Scientist: The target is Protein PHLOEM PROTEIN 2-LIKE A9-like, from malvids: MKQNRRQWNGTRSNDPVELVQVCWLEVTGSVEVKHGKKYQIGFKISLKADAFGWGGCPVFMMAKLGKKGKYTSRKMKPLDHLGKEAAEIPDEKVEILVPEQGENQLYFGLYEVWNGKWKGGLLIHHAFIREVK

The starting antibody Fv is: VH: QVQLVQSGAELKKPGASVKLSCKASGYTSTSNWISWVKQATGQGLEWIGEILLGDGVTYYNEKFKGRATLTADKSTSTAYMELRSLRSEDSAVYFCARFDDEDLAYIWGTGTTVTVSS VL: DIQMTQSPSSLSASVGDRVTITCKASDHLNIFFAWYQQKPGQAPRLLISGGDDLATGVPSRFSGSGTGKDYTLTISSLQPEDFATYYCQQFSGSHETFGGGTKVEIK

The two are predicted to dock like this:
Amino acid sequence: MKQNRRQWNGTRSNDPVELVQVCWLEVTGSVEVKHGKKYQIGFKISLKADAFGWGGCPVFMMAKLGKKGKYTSRKMKPLDHLGKEAAEIPDEKVEILVPEQGENQLYFGLYEVWNGKWKGGLLIHHAFIREVK
Amino acid sequence: QVQLVQSGAELKKPGASVKLSCKASGYTSTSNWISWVKQATGQGLEWIGEILLGDGVTYYNEKFKGRATLTADKSTSTAYMELRSLRSEDSAVYFCARFDDEDLAYIWGTGTTVTVSS
Amino acid sequence: DIQMTQSPSSLSASVGDRVTITCKASDHLNIFFAWYQQKPGQAPRLLISGGDDLATGVPSRFSGSGTGKDYTLTISSLQPEDFATYYCQQFSGSHETFGGGTKVEIK
């Protein structure tokens, strides 16, 4: 049984990253954000026509400030509702407020843990962390 | 704080149906998941299924497929569970529980007692 | 489905004792795991989320540890209000499942 994990440093790539055949989804990253600001967090993803194994299990997006911070999360429906056209998830915004002082390293990730099935064909175009007015 | 207010106790005969409600008060979110859990007297917790309030997507424990139906009214932030063809072993407390983004866990409703007797 | 094996099913302890309860999952859970306390006639109460994060308002004598498949709930010094049944829960798979429960009784 293989375990495959990806970590991002918060930088964008021009090409999507494909998860070809994995036993679970775990894509993480971190970025420094400004104190006193609010950010929307998400991913832009798509499924190839031959994608498989993404049905039936919930997907979680997680975020925290600092390595020892508590996670804020969003439980999302399985990814098999997505198509070939890239889409932003989650549908309803996830926002995090960065305090005026203290931790400002934002850790985030997208998770779908092993459900007894192999999965593949997910394209991860980028993560986004957008300042909200 | 969001709270889950469940409907009152039910007394039913074998073969009947029951429809339980679970209202999320405090705020409305289309991204809320509501799980339903059975606890027979003196027994553990058994997951029935879950529903996403916004678009009504449902997932069921195979044990309850065909007898349990989860629905939602997003305008009132209310989830419903209907259990059909009741048997004596369906006598239990039925909880709803909401996934909580901040605690990475479920927040539980008050429970509804269903008694099935001849 | 991910099966949860909780042990022991019951234990007897005195006030002040250290109590340890374990759950073993049939597959990896990551942080999608919680501990609950339940008293008779009440809904379960969240104690620990994410494997080790203490929920708001829960006394510090409660702690969680573990990762992957093996999780432990510890009560460092049992108090009279801690006599209850404890459940673990996984919610990482397609179905949520619970451990069988551990009834903590006064000795």

Where do they meet?

Colleague: On the target's strands and neighbouring loops. Numbering each chain sequentially, the heavy chain covers target S73 through P78, including basic R74, K75 and K77, and reaches target E92. The light chain lies against target F60, M62, Y71, Y111 and V113. All structures and outcomes here are computed, with no experimental backing.

Scientist: If we make heavy-chain Y59E/D101Y with light-chain I31Y, do we lose affinity?

Colleague: Yes, predicted affinity falls sharply. In the parent, heavy-chain Y59 rests on target G56 and P78, heavy-chain D101 forms a salt bridge with target R74, and light-chain I31 meets target M62 and Y71. The mutant cannot be placed reliably, so the cause is unclear.

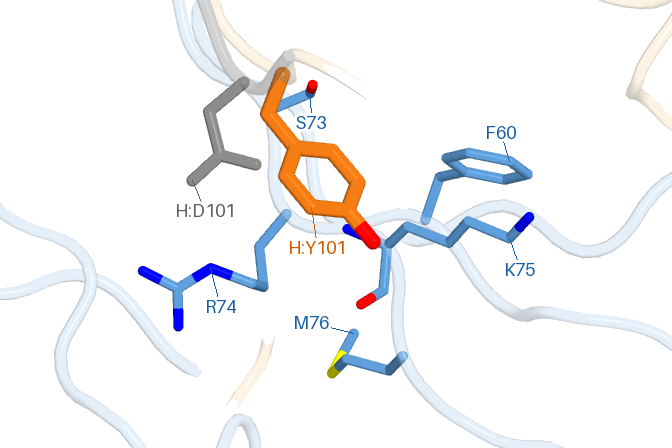
Heavy-chain D101Y is overlaid on the parent's pose near target S73 and R74, with the old side chain gray, the new orange and target residues blue. Here and below, any dashes link polar atoms that lie close in one sampled model; only those that persist from model to model count as bonds in the text.

Scientist: What's the binding outcome of heavy-chain S29G/D55M with light-chain F32Y?

Colleague: A large predicted reduction. Methionine cannot replace heavy-chain D55's salt bridge to target K77, and glycine lacks the hydroxyl that heavy-chain S29 offers target E92. Light-chain F32Y adds a polar group near target F60 and M62. Any could matter, but there is no dependable model to inspect.

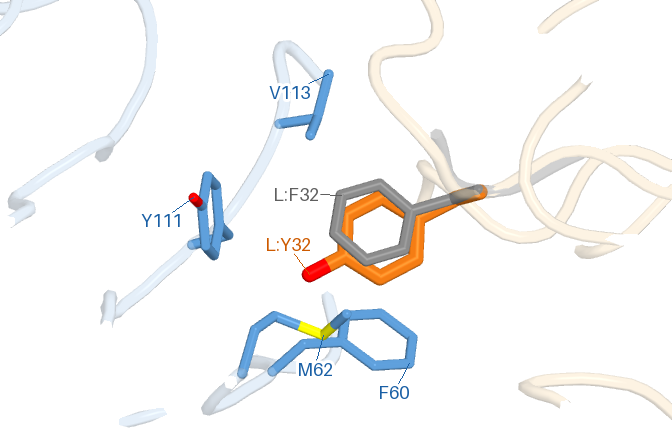
Light-chain F32Y is overlaid on the parent's pose among target F60, M62, Y111 and V113.

Scientist: How does heavy-chain T30H/S31R with light-chain F91M look for binding?

Colleague: Poor; predicted binding deteriorates greatly, and the binder's placement is uncertain. Heavy-chain S31, in CDR-H1, hydrogen-bonds to target E92 beside target R74, where another arginine might be crowded or repelled. The mutant also gives up light-chain F91's ring against target F60.

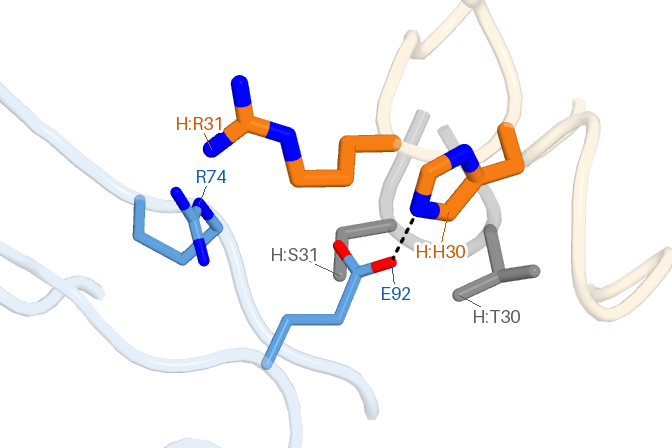
Heavy-chain T30H/S31R is shown with target R74 and E92.

Scientist: If we make heavy-chain W33Y/Y106W with light-chain G93N, do we lose affinity?

Colleague: Yes, a steep fall is predicted, with no trustworthy complex. Both heavy-chain residues hold target K75 in the parent: W33 hydrogen-bonds to its backbone and Y106 to its side chain. Different rings probably misplace those polar groups, though the added light-chain bulk near target C57 and P58 could contribute.

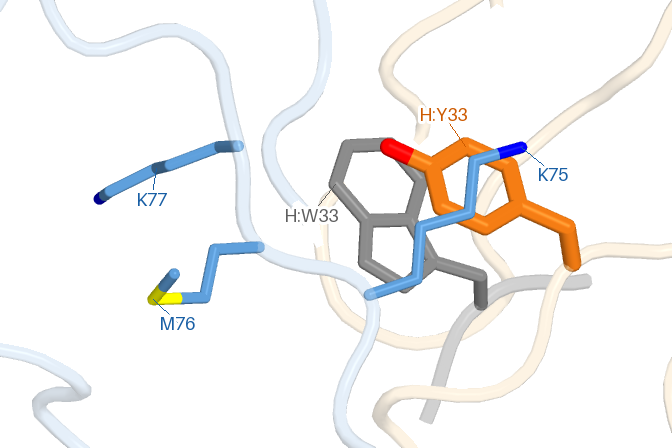
Heavy-chain W33Y is shown with target K75, M76 and K77.

Scientist: What's the outcome of heavy-chain E50K with light-chain L54Y/S92Q?

Colleague: A large reduction in predicted binding, so the starting design remains the parent. Heavy-chain E50, in CDR-H2, pairs with target K75, making charge repulsion a plausible cause. But the light-chain substitutions enlarge residues near target K70 and V113, and no reliable structure separates these effects.

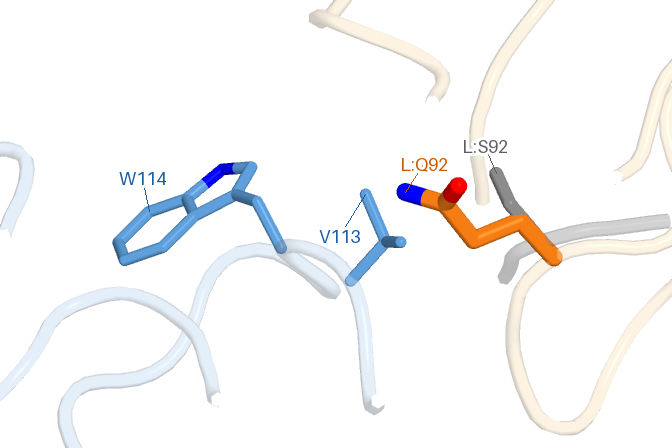
Light-chain S92Q is overlaid on the parent's pose near target V113 and W114.

Scientist: How does heavy-chain S29G with light-chain D27I/S92N look?

Colleague: Unremarkable, with predicted binding about unchanged, and the parent stays. Heavy-chain G29 loses the hydrogen bond to target E92. Light-chain I27 loses the one to target W114 but still lies against it, while light-chain N92 keeps contact with target V113. Those hydrogen bonds appear dispensable, so S29G alone probably doesn't explain the second mutant's decline.

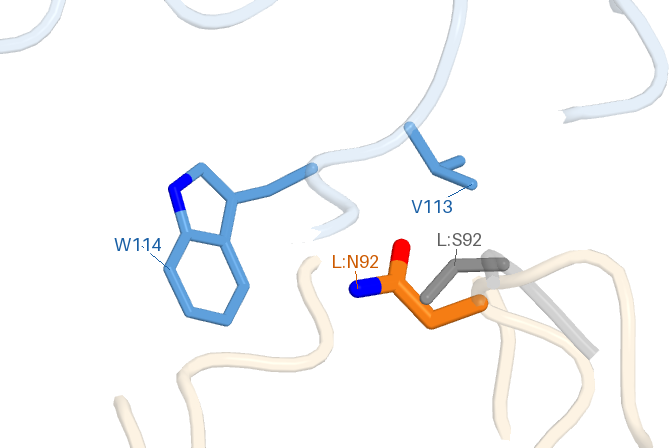
Light-chain S92N is shown with target V113 and W114.

Scientist: If we make heavy-chain S31G with light-chain D27E/N30L, do we lose affinity?

Colleague: Yes, predicted affinity falls. Light-chain L30 gains hydrophobic contact with target Y111, V113 and W114, but light-chain E27 lets go of W114, and heavy-chain G31 leaves target R74 and E92. CDR-H3 also loses packing against target F60 and M62. The losses apparently outweigh the gain.

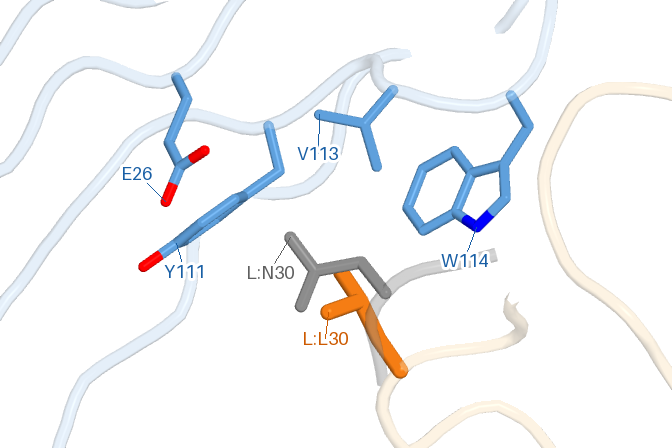
Light-chain N30L is shown with target Y111, V113 and W114.

Scientist: What's the binding outcome of heavy-chain L104F with light-chain D53N?

Colleague: A predicted improvement, and this mutant becomes the parent. In CDR-H3, leucine reaches target M62, whereas the larger phenylalanine also reaches target F60. Light-chain residue 53 shifts from target K70 to Y71. Fuller coverage of the hydrophobic patch is a reasonable explanation, although neither substitution is tested alone.

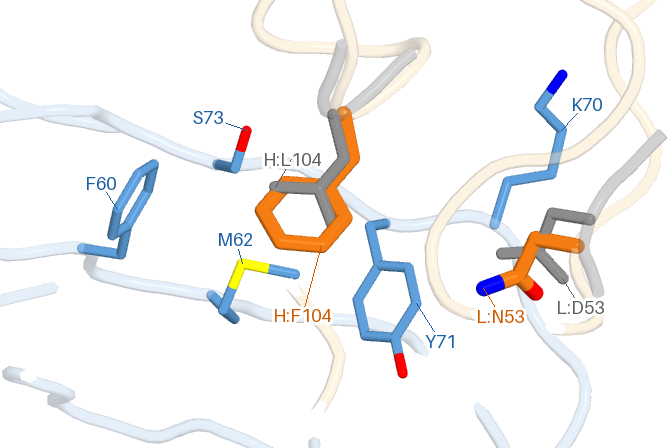
Heavy-chain L104F and light-chain D53N are shown with target F60, M62, K70 and Y71.

Scientist: How does heavy-chain D103E with light-chain L29V/S92G look?

Colleague: Promising: predicted binding improves, and all three carry forward. The longer heavy-chain E103 just reaches target K70, a complementary charge. Light-chain G92 brushes target C57, P58, F60 and V113, and light-chain residue 29 has no lasting contact in either form. With hydrogen bonds to target E92 lost too, the contacts don't readily explain the gain.

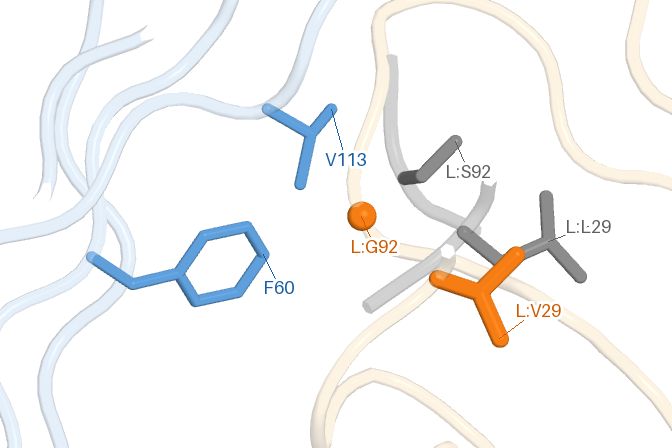
Light-chain L29V/S92G is shown with target F60 and V113.

Scientist: If we make heavy-chain F99Q/F104I, do we lose affinity?

Colleague: Yes, predicted affinity drops steeply. Heavy-chain I104 retains contact with target M62, Y71 and S73, but heavy-chain Q99 only grazes target F60 and K75, which phenylalanine packs against. Heavy-chain Y106 also loses its hydrogen bond to that lysine. The missing ring at heavy-chain 99 seems the likelier cause.

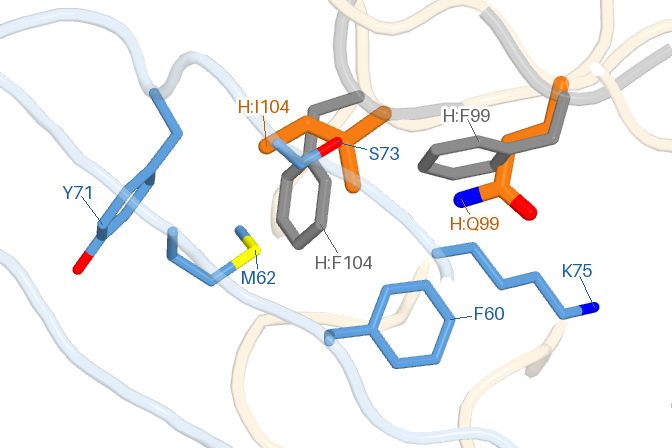
Heavy-chain F99Q/F104I is shown with target F60, M62, Y71 and K75.

Scientist: What's the binding outcome of heavy-chain F99W/F104I with light-chain N53S?

Colleague: No meaningful shift is predicted, so the parent stays. Heavy-chain W99 preserves packing against target F60 and K75 and adds a hydrogen bond to target S73, while light-chain S53 loses contact with target Y71. F104I is tolerated here, strengthening the inference that heavy-chain 99 needs an aromatic ring.

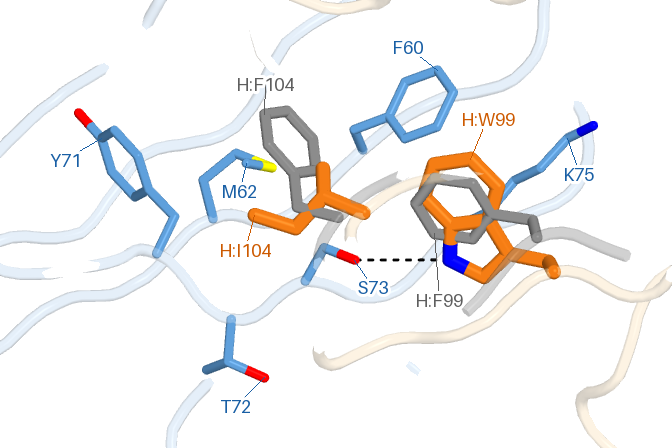
Heavy-chain F99W/F104I is shown with target F60, M62, S73 and K75.

Scientist: How does heavy-chain E102D with light-chain N30R/N53D look?

Colleague: Predicted binding is essentially unchanged, and none carries forward. Heavy-chain D102 gains a hydrogen bond to target T72, light-chain R30 a salt bridge to target E26, and light-chain D53 trades packing against target Y71 for a bond to its backbone. New polar contacts may only repay the cost of displacing water.

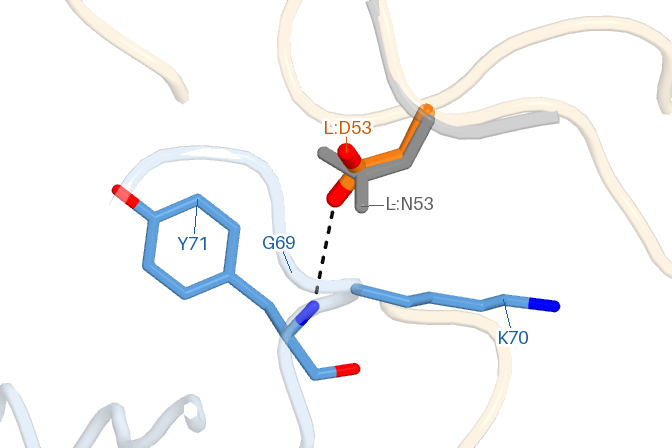
Light-chain N53D is shown with target G69, K70 and Y71.

Scientist: If we make heavy-chain S31N/F99Y/D101N, do we lose affinity?

Colleague: No, we are predicted to gain it, making this the new parent. Heavy-chain Y99 keeps the aromatic packing and adds a hydrogen bond to target S73. Heavy-chain N101 gives up the salt bridge to target R74 but retains backbone pairing with target S73. Heavy-chain N31, like the parent's serine, bonds to target K75's backbone. Tyrosine's hydroxyl may help, but tryptophan also reaches target S73 without a net gain, so the credit belongs to the combination.

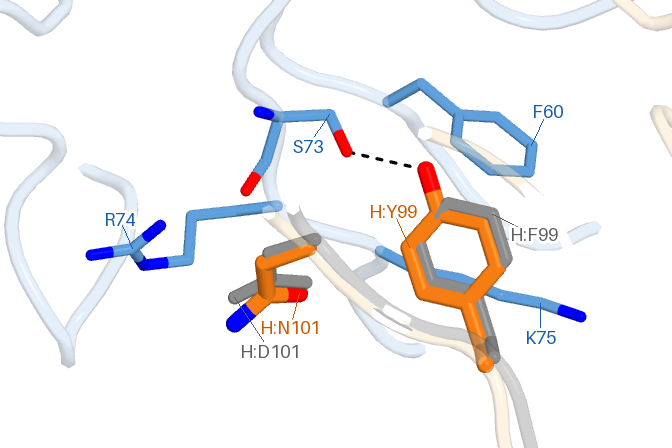
Heavy-chain F99Y/D101N is shown with target F60, S73, R74 and K75.

Scientist: What's the binding outcome of heavy-chain W33Y/F104E?

Colleague: A large predicted reduction, with no convincing bound arrangement. Heavy-chain W33 spans target P58 and K75 through K77, which tyrosine may be too small to cover. Heavy-chain E104 would put a charge against target M62 and Y71. Both mutants containing W33Y fare badly, but neither isolates it.

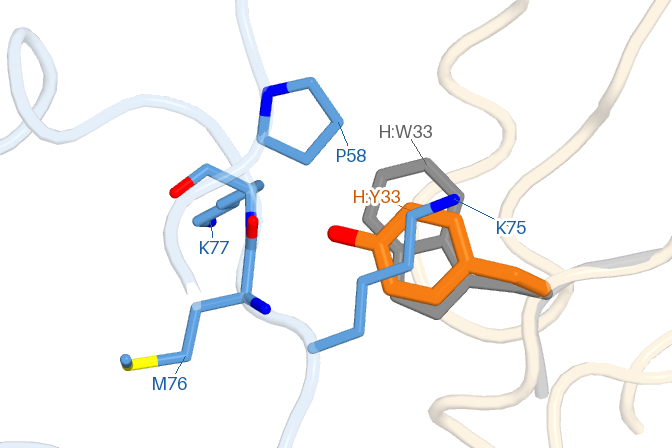
Heavy-chain W33Y is overlaid on the parent's pose near target P58, K75, M76 and K77.

Scientist: How does heavy-chain Y99T with light-chain T56S/G92T look?

Colleague: Poor; modelled binding deteriorates greatly. Heavy-chain T99 still meets target K75 but loses target F60 and S73, and heavy-chain Y106 again loses its bond to K75. That fits the need for a ring. However, light-chain S56 also drops a hydrogen bond to target K70, and light-chain T92 adds bulk against target V113.

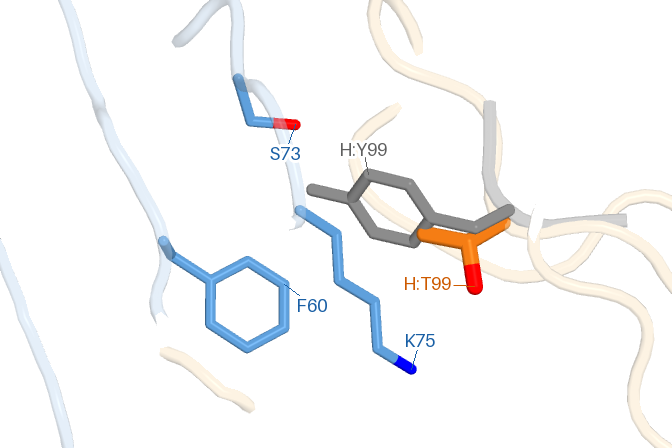
Heavy-chain Y99T is shown with target F60, S73 and K75.

Scientist: Which design comes out best overall?

Colleague: The one carrying heavy-chain S31N/F99Y/D101N/D103E/L104F and light-chain L29V/D53N/S92G. Its interface is confidently modelled, and it is predicted to bind far better than the starting design: VH: QVQLVQSGAELKKPGASVKLSCKASGYTSTNNWISWVKQATGQGLEWIGEILLGDGVTYYNEKFKGRATLTADKSTSTAYMELRSLRSEDSAVYFCARYDNEEFAYIWGTGTTVTVSS VL: DIQMTQSPSSLSASVGDRVTITCKASDHVNIFFAWYQQKPGQAPRLLISGGDNLATGVPSRFSGSGTGKDYTLTISSLQPEDFATYYCQQFGGSHETFGGGTKVEIK

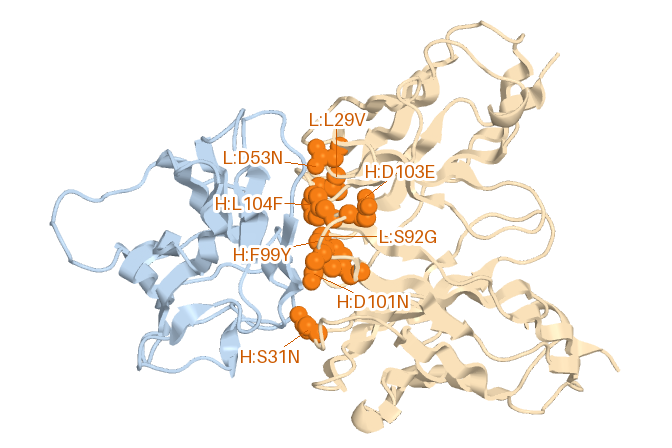
The final complex shows the target in pale blue and the binder in pale orange, with side chains that differ from the start as orange spheres.

Scientist: So what does this target want from a binder?

Colleague: The predictions favor surrounding target K75 with heavy-chain residues: acidic E50, hydrogen-bonding W33 and Y106, and an aromatic at 99 that also covers target F60. Alongside, heavy-chain D55 complements target K77, and heavy-chain 101 pairs with target S73 through its backbone, apparently without needing a charge.

Over target F60, M62, Y71 and Y111, they favor hydrophobic side chains, supplied by heavy-chain F104 and light-chain I31, F32 and F91. Nearby, target K70 has polar partners in heavy-chain E103 and light-chain T56.

They argue against small or flexible polar residues at heavy-chain 99, charge at heavy-chain 104, positive residues facing target R74 or K75, and shrinking heavy-chain W33. Each warning is an inference from combined substitutions, and extra peripheral polar contacts do not guarantee better predicted binding.